Engineer: A tyrosine on a target loop sits between this antibody's VH and VL. The target is an HNH nuclease domain-containing protein from Mycoplasmopsis columbina, possibly just one domain.

Target: MQINRDKALALWEKHYGYRTEAKDFAGRIMYKNAYGNQDSDYGWNIHHIFPVAKGGTNIEHNLVCANIETNWEAGDKINFWANGRLFSVQKVEAINDRKAYEIFELEN

Starting Fv: VH: QVQLKESGPGILQPSQTLSLTCSFSGFSLSDVDTVMSWIRQPSGKGLEWLAHILYSDLKYYNPSLKSRLKISKDTSNNQVFLKITSVDTADTATYYCVQLYKHYWGQGTSVTVSS VL: DIVLTQSPGSLAVSLGQRATISCRASESADFVEFTYLHWYQQKPGQPPKLLIYRASTRASGIPDRFSGSGSRTDFTLTINPVEADDVATYYCQQDADNLVTFGAGTKLEIK

Folding the sequences together gives this model.
Amino acid sequence: MQINRDKALALWEKHYGYRTEAKDFAGRIMYKNAYGNQDSDYGWNIHHIFPVAKGGTNIEHNLVCANIETNWEAGDKINFWANGRLFSVQKVEAINDRKAYEIFELEN
Amino acid sequence: QVQLKESGPGILQPSQTLSLTCSFSGFSLSDVDTVMSWIRQPSGKGLEWLAHILYSDLKYYNPSLKSRLKISKDTSNNQVFLKITSVDTADTATYYCVQLYKHYWGQGTSVTVSS
Amino acid sequence: DIVLTQSPGSLAVSLGQRATISCRASESADFVEFTYLHWYQQKPGQPPKLLIYRASTRASGIPDRFSGSGSRTDFTLTINPVEADDVATYYCQQDADNLVTFGAGTKLEIK
Repeated sequence: MQINRDKALALWEKHYGYRTEAKDFAGRIMYKNAYGNQDSDYGWNIHHIFPVAKGGTNIEHNLVCANIETNWEAGDKINFWANGRLFSVQKVEAINDRKAYEIFELEN
Repeated sequence: QVQLKESGPGILQPSQTLSLTCSFSGFSLSDVDTVMSWIRQPSGKGLEWLAHILYSDLKYYNPSLKSRLKISKDTSNNQVFLKITSVDTADTATYYCVQLYKHYWGQGTSVTVSS
Repeated sequence: DIVLTQSPGSLAVSLGQRATISCRASESADFVEFTYLHWYQQKPGQPPKLLIYRASTRASGIPDRFSGSGSRTDFTLTINPVEADDVATYYCQQDADNLVTFGAGTKLEIK
């Protein structure tokens, strides 16, 4: 499921304001102007917290900006390694009566 | 090649609404890293930031003035606007249009609020 | 919001000598990879002109005698050697917190 460029940049601005750089949940650096740039170490795109392949949607709470490498490492998985760190997607308390998921770093 | 030009009323009376326009060239509001800002400077005094408008139309305002400020943009015409309601003599200043990330400044437009 | 305190308010320096201007931020201006503290020069009747961005990087066309240093909360602009053309007011500016603040300015004069 694809998010258009305008929606992706709006998510960036909502999460980071006018900042031109940020770290994703795995600690990798992203540059705002490197959206979709697979040739950049700082390229990023939208990551679905709960994977689309498992029923995840484009609801804003299910979306986060992630470095392209982190997004690739995560894939459609609920448990994954990214940037040498271990993560799990877990269901959390509903937001506005909708199912919500978050990414948690697991120790070790 | 980059140019920013502010325009405004020059002189107004207290209680009126100040309307400012910034027209620019050499960059576009469609550029992902565009942050357009208004900054003012009373004669002989320091610089005061007023507002930003971002690519997605997300807006930020100086908290002390927020209730009187409105920023907006016209992407197709490369223009940014600022309105300041209920002006008084403290609003007398030179007003600058700024592309904040690139540090591009206009020449400024002088506004006098006279009683 | 981050308050910037510049010192001194004014400074008189002989031609050929060194000028040092301080800017202190009430909170860190660092974010991720960079420091969001910038220096401007303003001459009478002109808009501010960027000298240094991200604490220490000279803007295009700015001579080597202008340099910036510092991180987190303490920043310095150095002009060495001072030339007659440097008579101006100097401002620090930060944009680390989605808001913008400026220092009060430092007027540089030649003795």

Analyst: That is Tyr18. Numbering is sequential along each chain, and residues without a VH or VL label are the target's. Every structure and binding effect here is computed, not measured.

Engineer: The starting design is our parent. What about phenylalanine in place of VH Leu54, which lies against Glu13, Gly17 and Tyr18?

Analyst: It ranks lower. The ring keeps those neighbours, but VL Asn98 loses its hydrogen bond to Tyr18's backbone, perhaps through crowding.

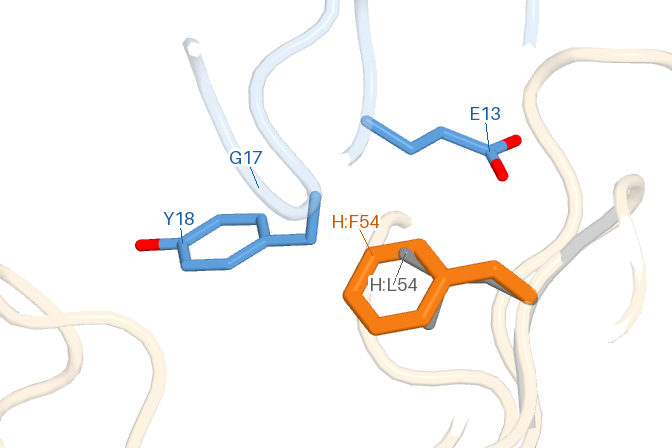
VH Leu54 to phenylalanine beside Glu13, Gly17 and Tyr18, with the old side chain gray, the new orange and the target blue. Here and below, any dashes link polar atoms that lie close in one sampled model; only those that persist from model to model count as bonds in the text.

Engineer: Next, aspartate replaces VH Tyr55, asparagine VL Glu33, and valine VL Asn98. The originals hydrogen-bond to Arg5, Asp6 and Glu13; Glu21 and Tyr31; and Tyr18, respectively.

Analyst: The design is far less likely to bind, by the model. No reliable pose emerges, so the cause stays open.

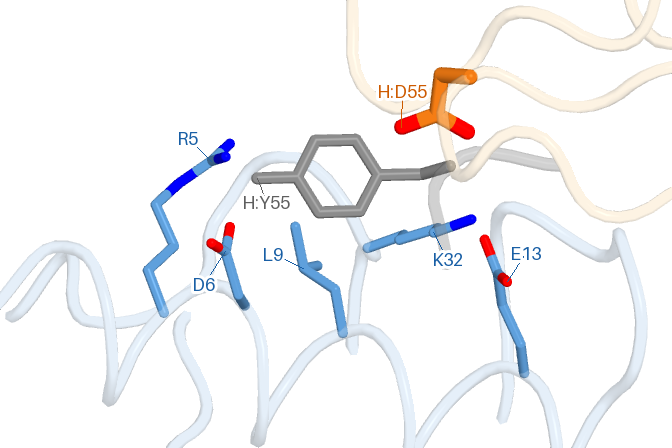
VH Tyr55 to aspartate, with Arg5, Asp6, Leu9 and Glu13.

Engineer: Suppose phenylalanine at VH 54 comes with glutamine for VL Asn98 and glutamate for VL Phe31, which touches Arg19 and Glu21?

Analyst: That underperforms in silico. The glutamine bonds to Lys14's backbone instead of Tyr18's, and the glutamate keeps only Arg19, possibly repelled by Glu21.

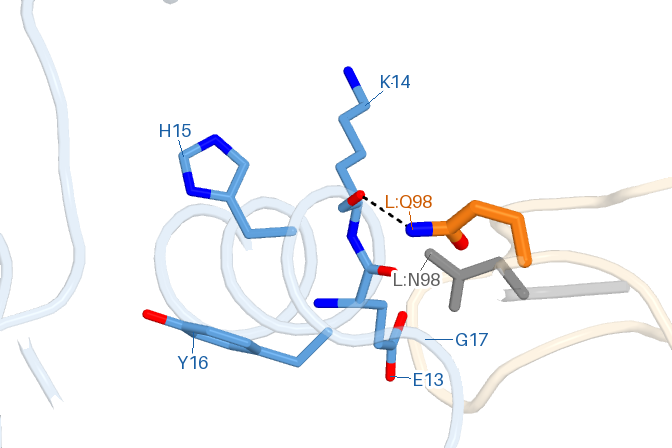
VL Asn98 to glutamine near Glu13 through Gly17, the old binder overlaid on the new pose.

Engineer: And that glutamate with glutamine for VH Leu54 and isoleucine for VH Val32, which contacts Leu9, Lys32 and Asn33?

Analyst: Predicted binding is weaker. Glutamine gains a bond to Gly17's backbone, but isoleucine misses Leu9 and VH Tyr55 loses its backbone bond to Glu13. Those losses may outweigh the gain.

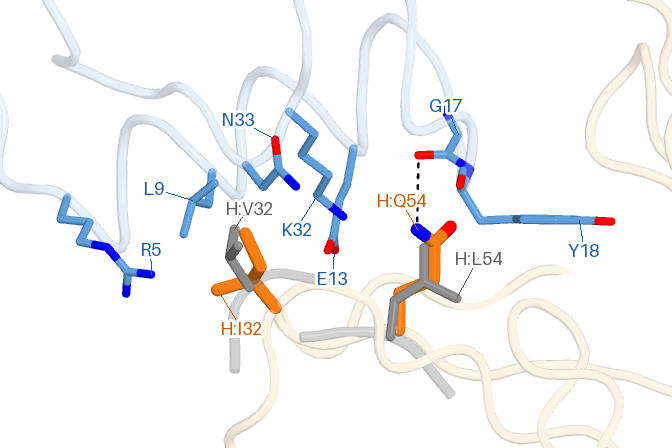
VH Val32 to isoleucine and VH Leu54 to glutamine, with Leu9, Glu13, Gly17 and Tyr18.

Engineer: Now glycine replaces VH Ser56, which bonds to Glu13; histidine replaces VH Tyr60, grazing Glu13 and Gly17; and tyrosine replaces VL Ala96, whose backbone bonds to Arg19.

Analyst: This ranks far lower, with no dependable pose. Losing serine's hydroxyl could matter, as could tyrosine's bulk.

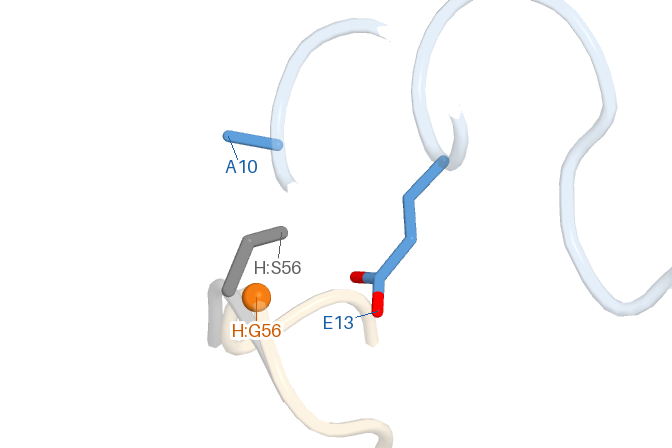
VH Ser56 to glycine beside Ala10 and Glu13.

Engineer: What about phenylalanine for VH Tyr55, lysine for VL Phe31, and aspartate for VH Leu58, which rests on Glu13?

Analyst: It underperforms badly in silico. Phenylalanine lacks the bonds to Arg5 and Asp6, and both new charges make little contact. Each faces a like charge, Glu13 for aspartate and Arg19 for lysine, which probably hurts.

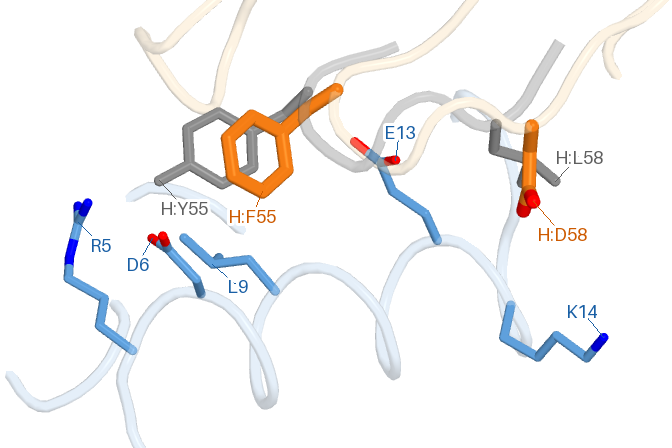
VH Tyr55 to phenylalanine and VH Leu58 to aspartate, with Arg5, Asp6, Glu13 and Lys14.

Engineer: In VL, alanine replaces Phe34 and phenylalanine replaces Tyr36 of that chain, both bonded to Glu21. Tyrosine replaces VL Asp95, which holds Tyr18.

Analyst: Binding is predicted to be much weaker, and no pose is trustworthy. Disturbing both Glu21 and Tyr18 contacts may be too much.

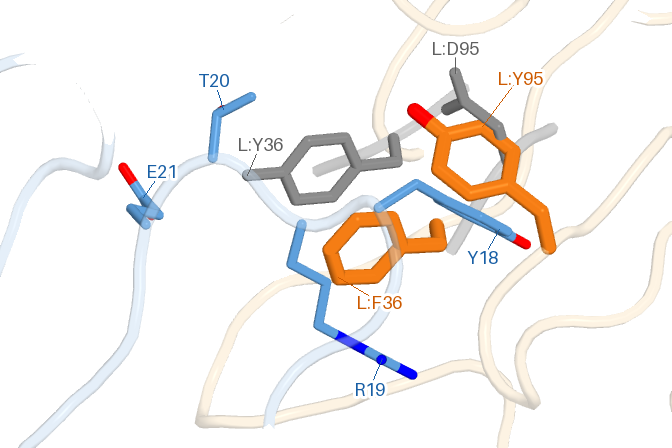
VL Asp95 to tyrosine and VL Tyr36 to phenylalanine, along Tyr18 through Glu21.

Engineer: This round puts glutamine in place of both VH Tyr55 and VL Ala96, and methionine in place of VL Asp97, which brushes Arg19.

Analyst: It ranks about level. VH Gln55 hardly reaches the target, VL Gln96 keeps the Arg19 bond, and methionine's backbone bonds to Tyr18. The tyrosine's bonds seem dispensable, or are compensated.

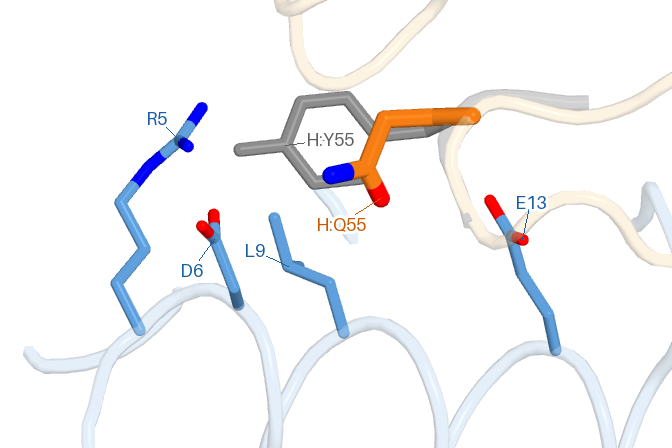
VH Tyr55 to glutamine, with Arg5, Asp6, Leu9 and Glu13.

Engineer: How about glutamine alone in place of VH Tyr101, which leans on Thr20?

Analyst: It is predicted to bind more tightly and becomes the parent. Glutamine hydrogen-bonds to Tyr18's backbone, so a flexible amide apparently suits this loop better than a ring.

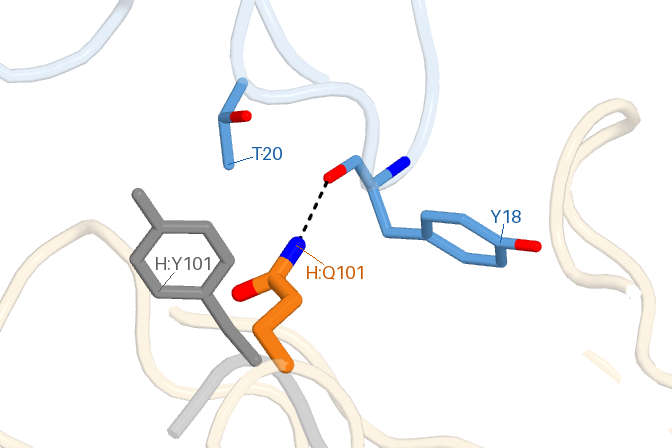
VH Tyr101 to glutamine beside Tyr18 and Thr20.

Engineer: Then asparagine replaces VL Thr57, which has no stable contact; glutamate replaces VL Asp95, on Tyr18; and glycine replaces VL Asp97, skimming Tyr18 and Arg19.

Analyst: This outperforms the parent in silico, and all three carry forward. Asparagine makes no lasting contact, glutamate retains Tyr18, and glycine's backbone bonds to Tyr18 and Arg19, though three other hydrogen bonds go. Glycine may let the loops approach, but its effect isn't isolated.

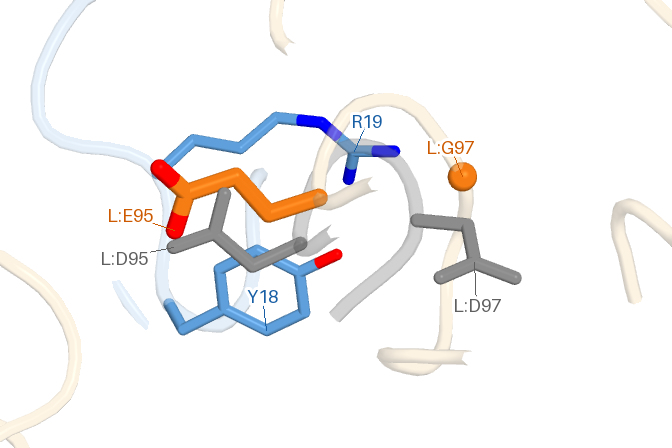
VL Asp97 to glycine and VL Asp95 to glutamate, with Tyr18 and Arg19.

Engineer: What if leucine replaces that VL Gly97, and isoleucine replaces VH Val35 and VH Leu100, both against Tyr18?

Analyst: It ranks much lower. VH Ile35 keeps Tyr18, VH Ile100 loses it, and VL Leu97 lacks glycine's two bonds. The fit here looks sensitive to shape.

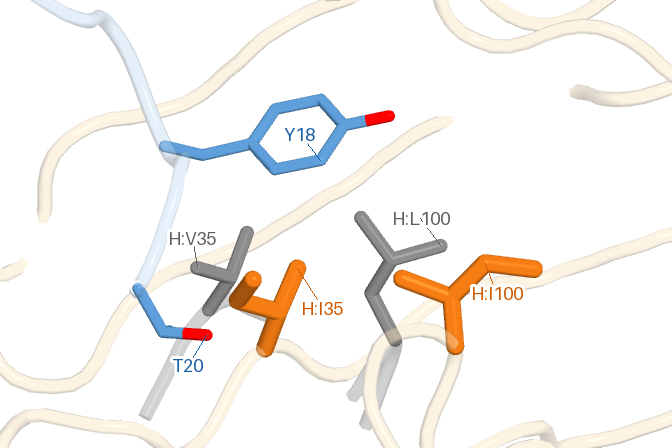
VH Val35 and VH Leu100 to isoleucine, with Tyr18 and Thr20.

Engineer: And glutamine for VL Val32, which lies across Glu21, Ala22, Lys23 and Ile29?

Analyst: Predicted binding is essentially unchanged, so the parent stays. Glutamine bonds to Lys23's backbone but leaves Glu21 and Ile29, plausibly an even trade.

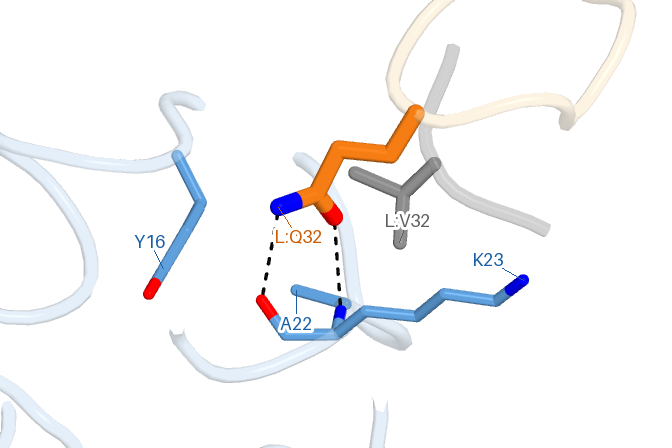
VL Val32 to glutamine near Tyr16, Ala22 and Lys23, the old binder overlaid on the new pose.

Engineer: Next come isoleucine for VH His52, barely reaching Tyr18; asparagine for VH Leu58, on Glu13 and Lys14; and leucine for VL Phe34, on Glu21.

Analyst: The design is more likely to bind, by the model, and becomes the parent. Isoleucine packs against Tyr18, leucine spans Glu21, Ala22, Lys23 and Ile29, and VH Gln101 bonds to Thr20. Better nonpolar packing probably outweighs the contacts fading at VH 55 and 58, though the credit can't be divided.

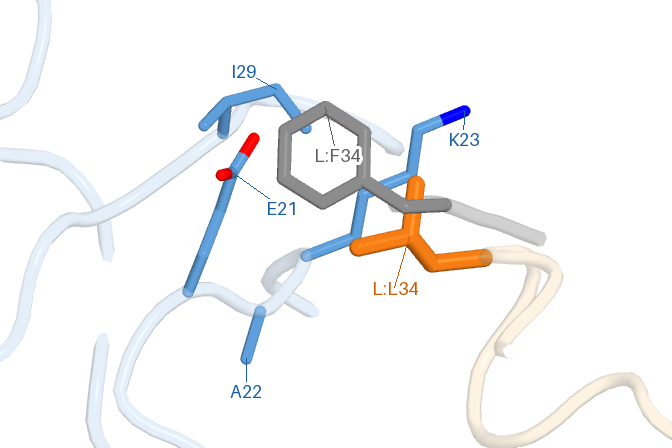
VL Phe34 to leucine with Glu21, Ala22, Lys23 and Ile29, the old binder overlaid on the new pose.

Engineer: What about glutamate in place of that broadly packed VL Leu34?

Analyst: It ranks much the same, and leucine stays. A salt bridge to Lys23 seems to offset the lost packing.

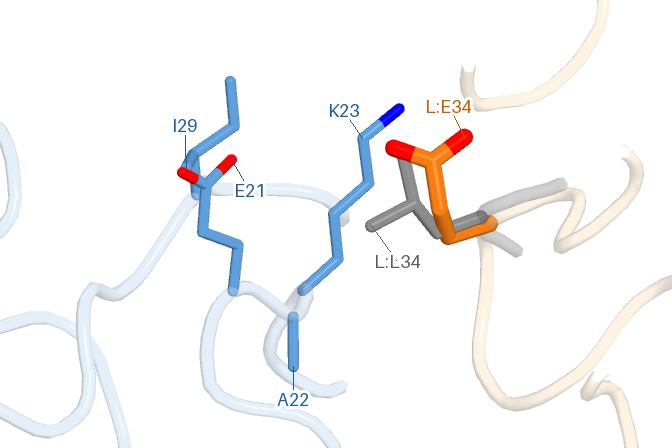
VL Leu34 to glutamate, with Glu21, Ala22, Lys23 and Ile29.

Engineer: Suppose asparagine replaces both VH Tyr55, now marginal, and VH Ser56, bonded to Glu13, while tryptophan replaces VH Gln101, on Arg19 and Thr20?

Analyst: It is predicted to bind far more weakly. VH Asn55 makes no stable contact, while VH Asn56 keeps Glu13. Tryptophan bonds to Thr20 but loses its backbone, and VH Val32 and VH Val35 shed contacts. The large ring may push VH away.

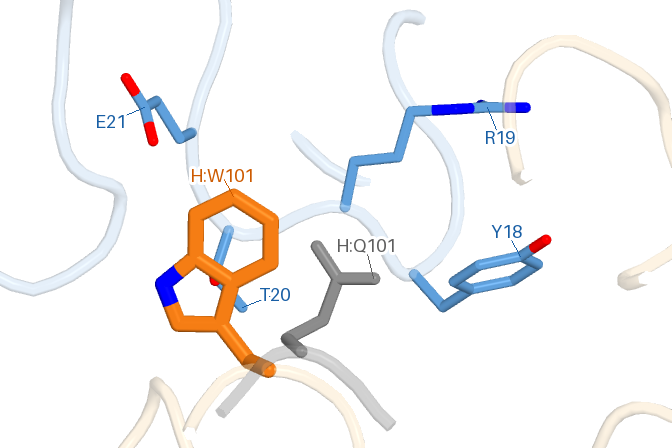
VH Gln101 to tryptophan, along Tyr18 through Glu21.

Engineer: And tyrosine back at VH 101, with valine for VL Leu34 and asparagine for VH Asp33, which contacts Thr20 and Asn33?

Analyst: That underperforms in silico. Asparagine keeps both neighbours, but tyrosine loses the Thr20 bonds, valine misses Glu21 and Ile29, and Tyr18 loses two VH contacts. This fits the earlier preference for glutamine, although valine may contribute.

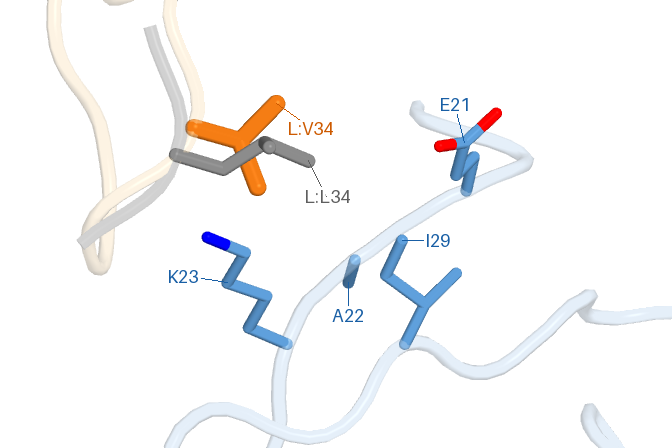
VL Leu34 to valine, with Glu21, Ala22, Lys23 and Ile29.

Engineer: What about asparagine for VH Leu54, on Glu13 and Tyr18, with leucine for both VH Tyr55 and VH Asn58, which scarcely touch the target?

Analyst: It ranks lower. VH Leu58 reaches Gly17 and Tyr18, while VH Leu55 has no firm contact. Asparagine bonds to Glu13 but abandons Tyr18, perhaps a poor exchange.

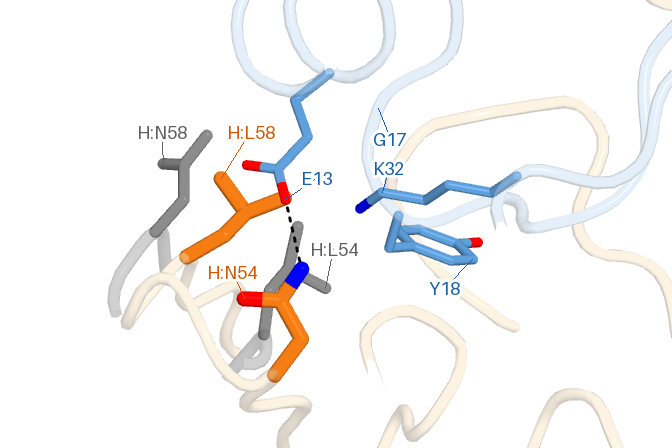
VH Leu54 to asparagine and VH Asn58 to leucine, with Glu13, Gly17 and Tyr18.

Engineer: Which design comes out best?

Analyst: The one carrying VH Ile52, Asn58 and Gln101, and VL Leu34, Asn57, Glu95 and Gly97. It ranks far above the start, with a confidently predicted interface.

Final Fv: VH: QVQLKESGPGILQPSQTLSLTCSFSGFSLSDVDTVMSWIRQPSGKGLEWLAIILYSDNKYYNPSLKSRLKISKDTSNNQVFLKITSVDTADTATYYCVQLQKHYWGQGTSVTVSS VL: DIVLTQSPGSLAVSLGQRATISCRASESADFVELTYLHWYQQKPGQPPKLLIYRASNRASGIPDRFSGSGSRTDFTLTINPVEADDVATYYCQQEAGNLVTFGAGTKLEIK

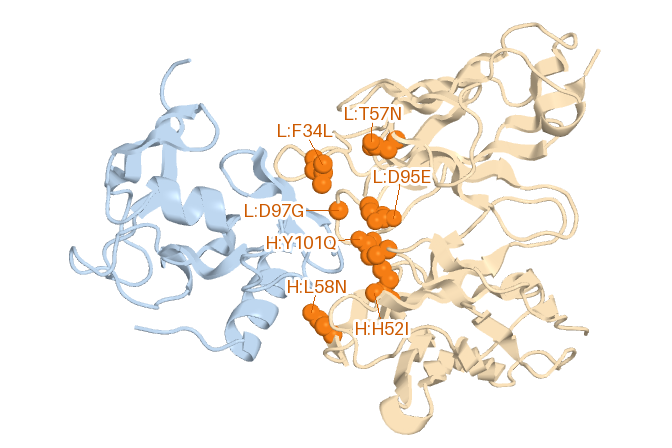
The final complex, target pale blue and binder pale orange, with side chains changed from the start as orange spheres.

Engineer: So what does this target want?

Analyst: The predictions favor enclosing Tyr18 with aliphatic side chains at VH 35, 52, 54 and 100. They favor backbone bonds to the Tyr18–Arg19 loop from VL 95 to 97, ending in glycine, and glutamine at VH 101 for Thr20. VH Ser56 supplies a bond to Glu13, and VH Val32 and VH Asp33 hold the Lys32–Asn33 loop. Near Lys23, VL 34 takes either leucine for packing or glutamate for a salt bridge.

They disfavor rings at VH 54 and 101. Less certainly, since those substitutions come in groups, avoid polar residues at VH 54, charges at VL 31, and swapping VH Leu100 for isoleucine.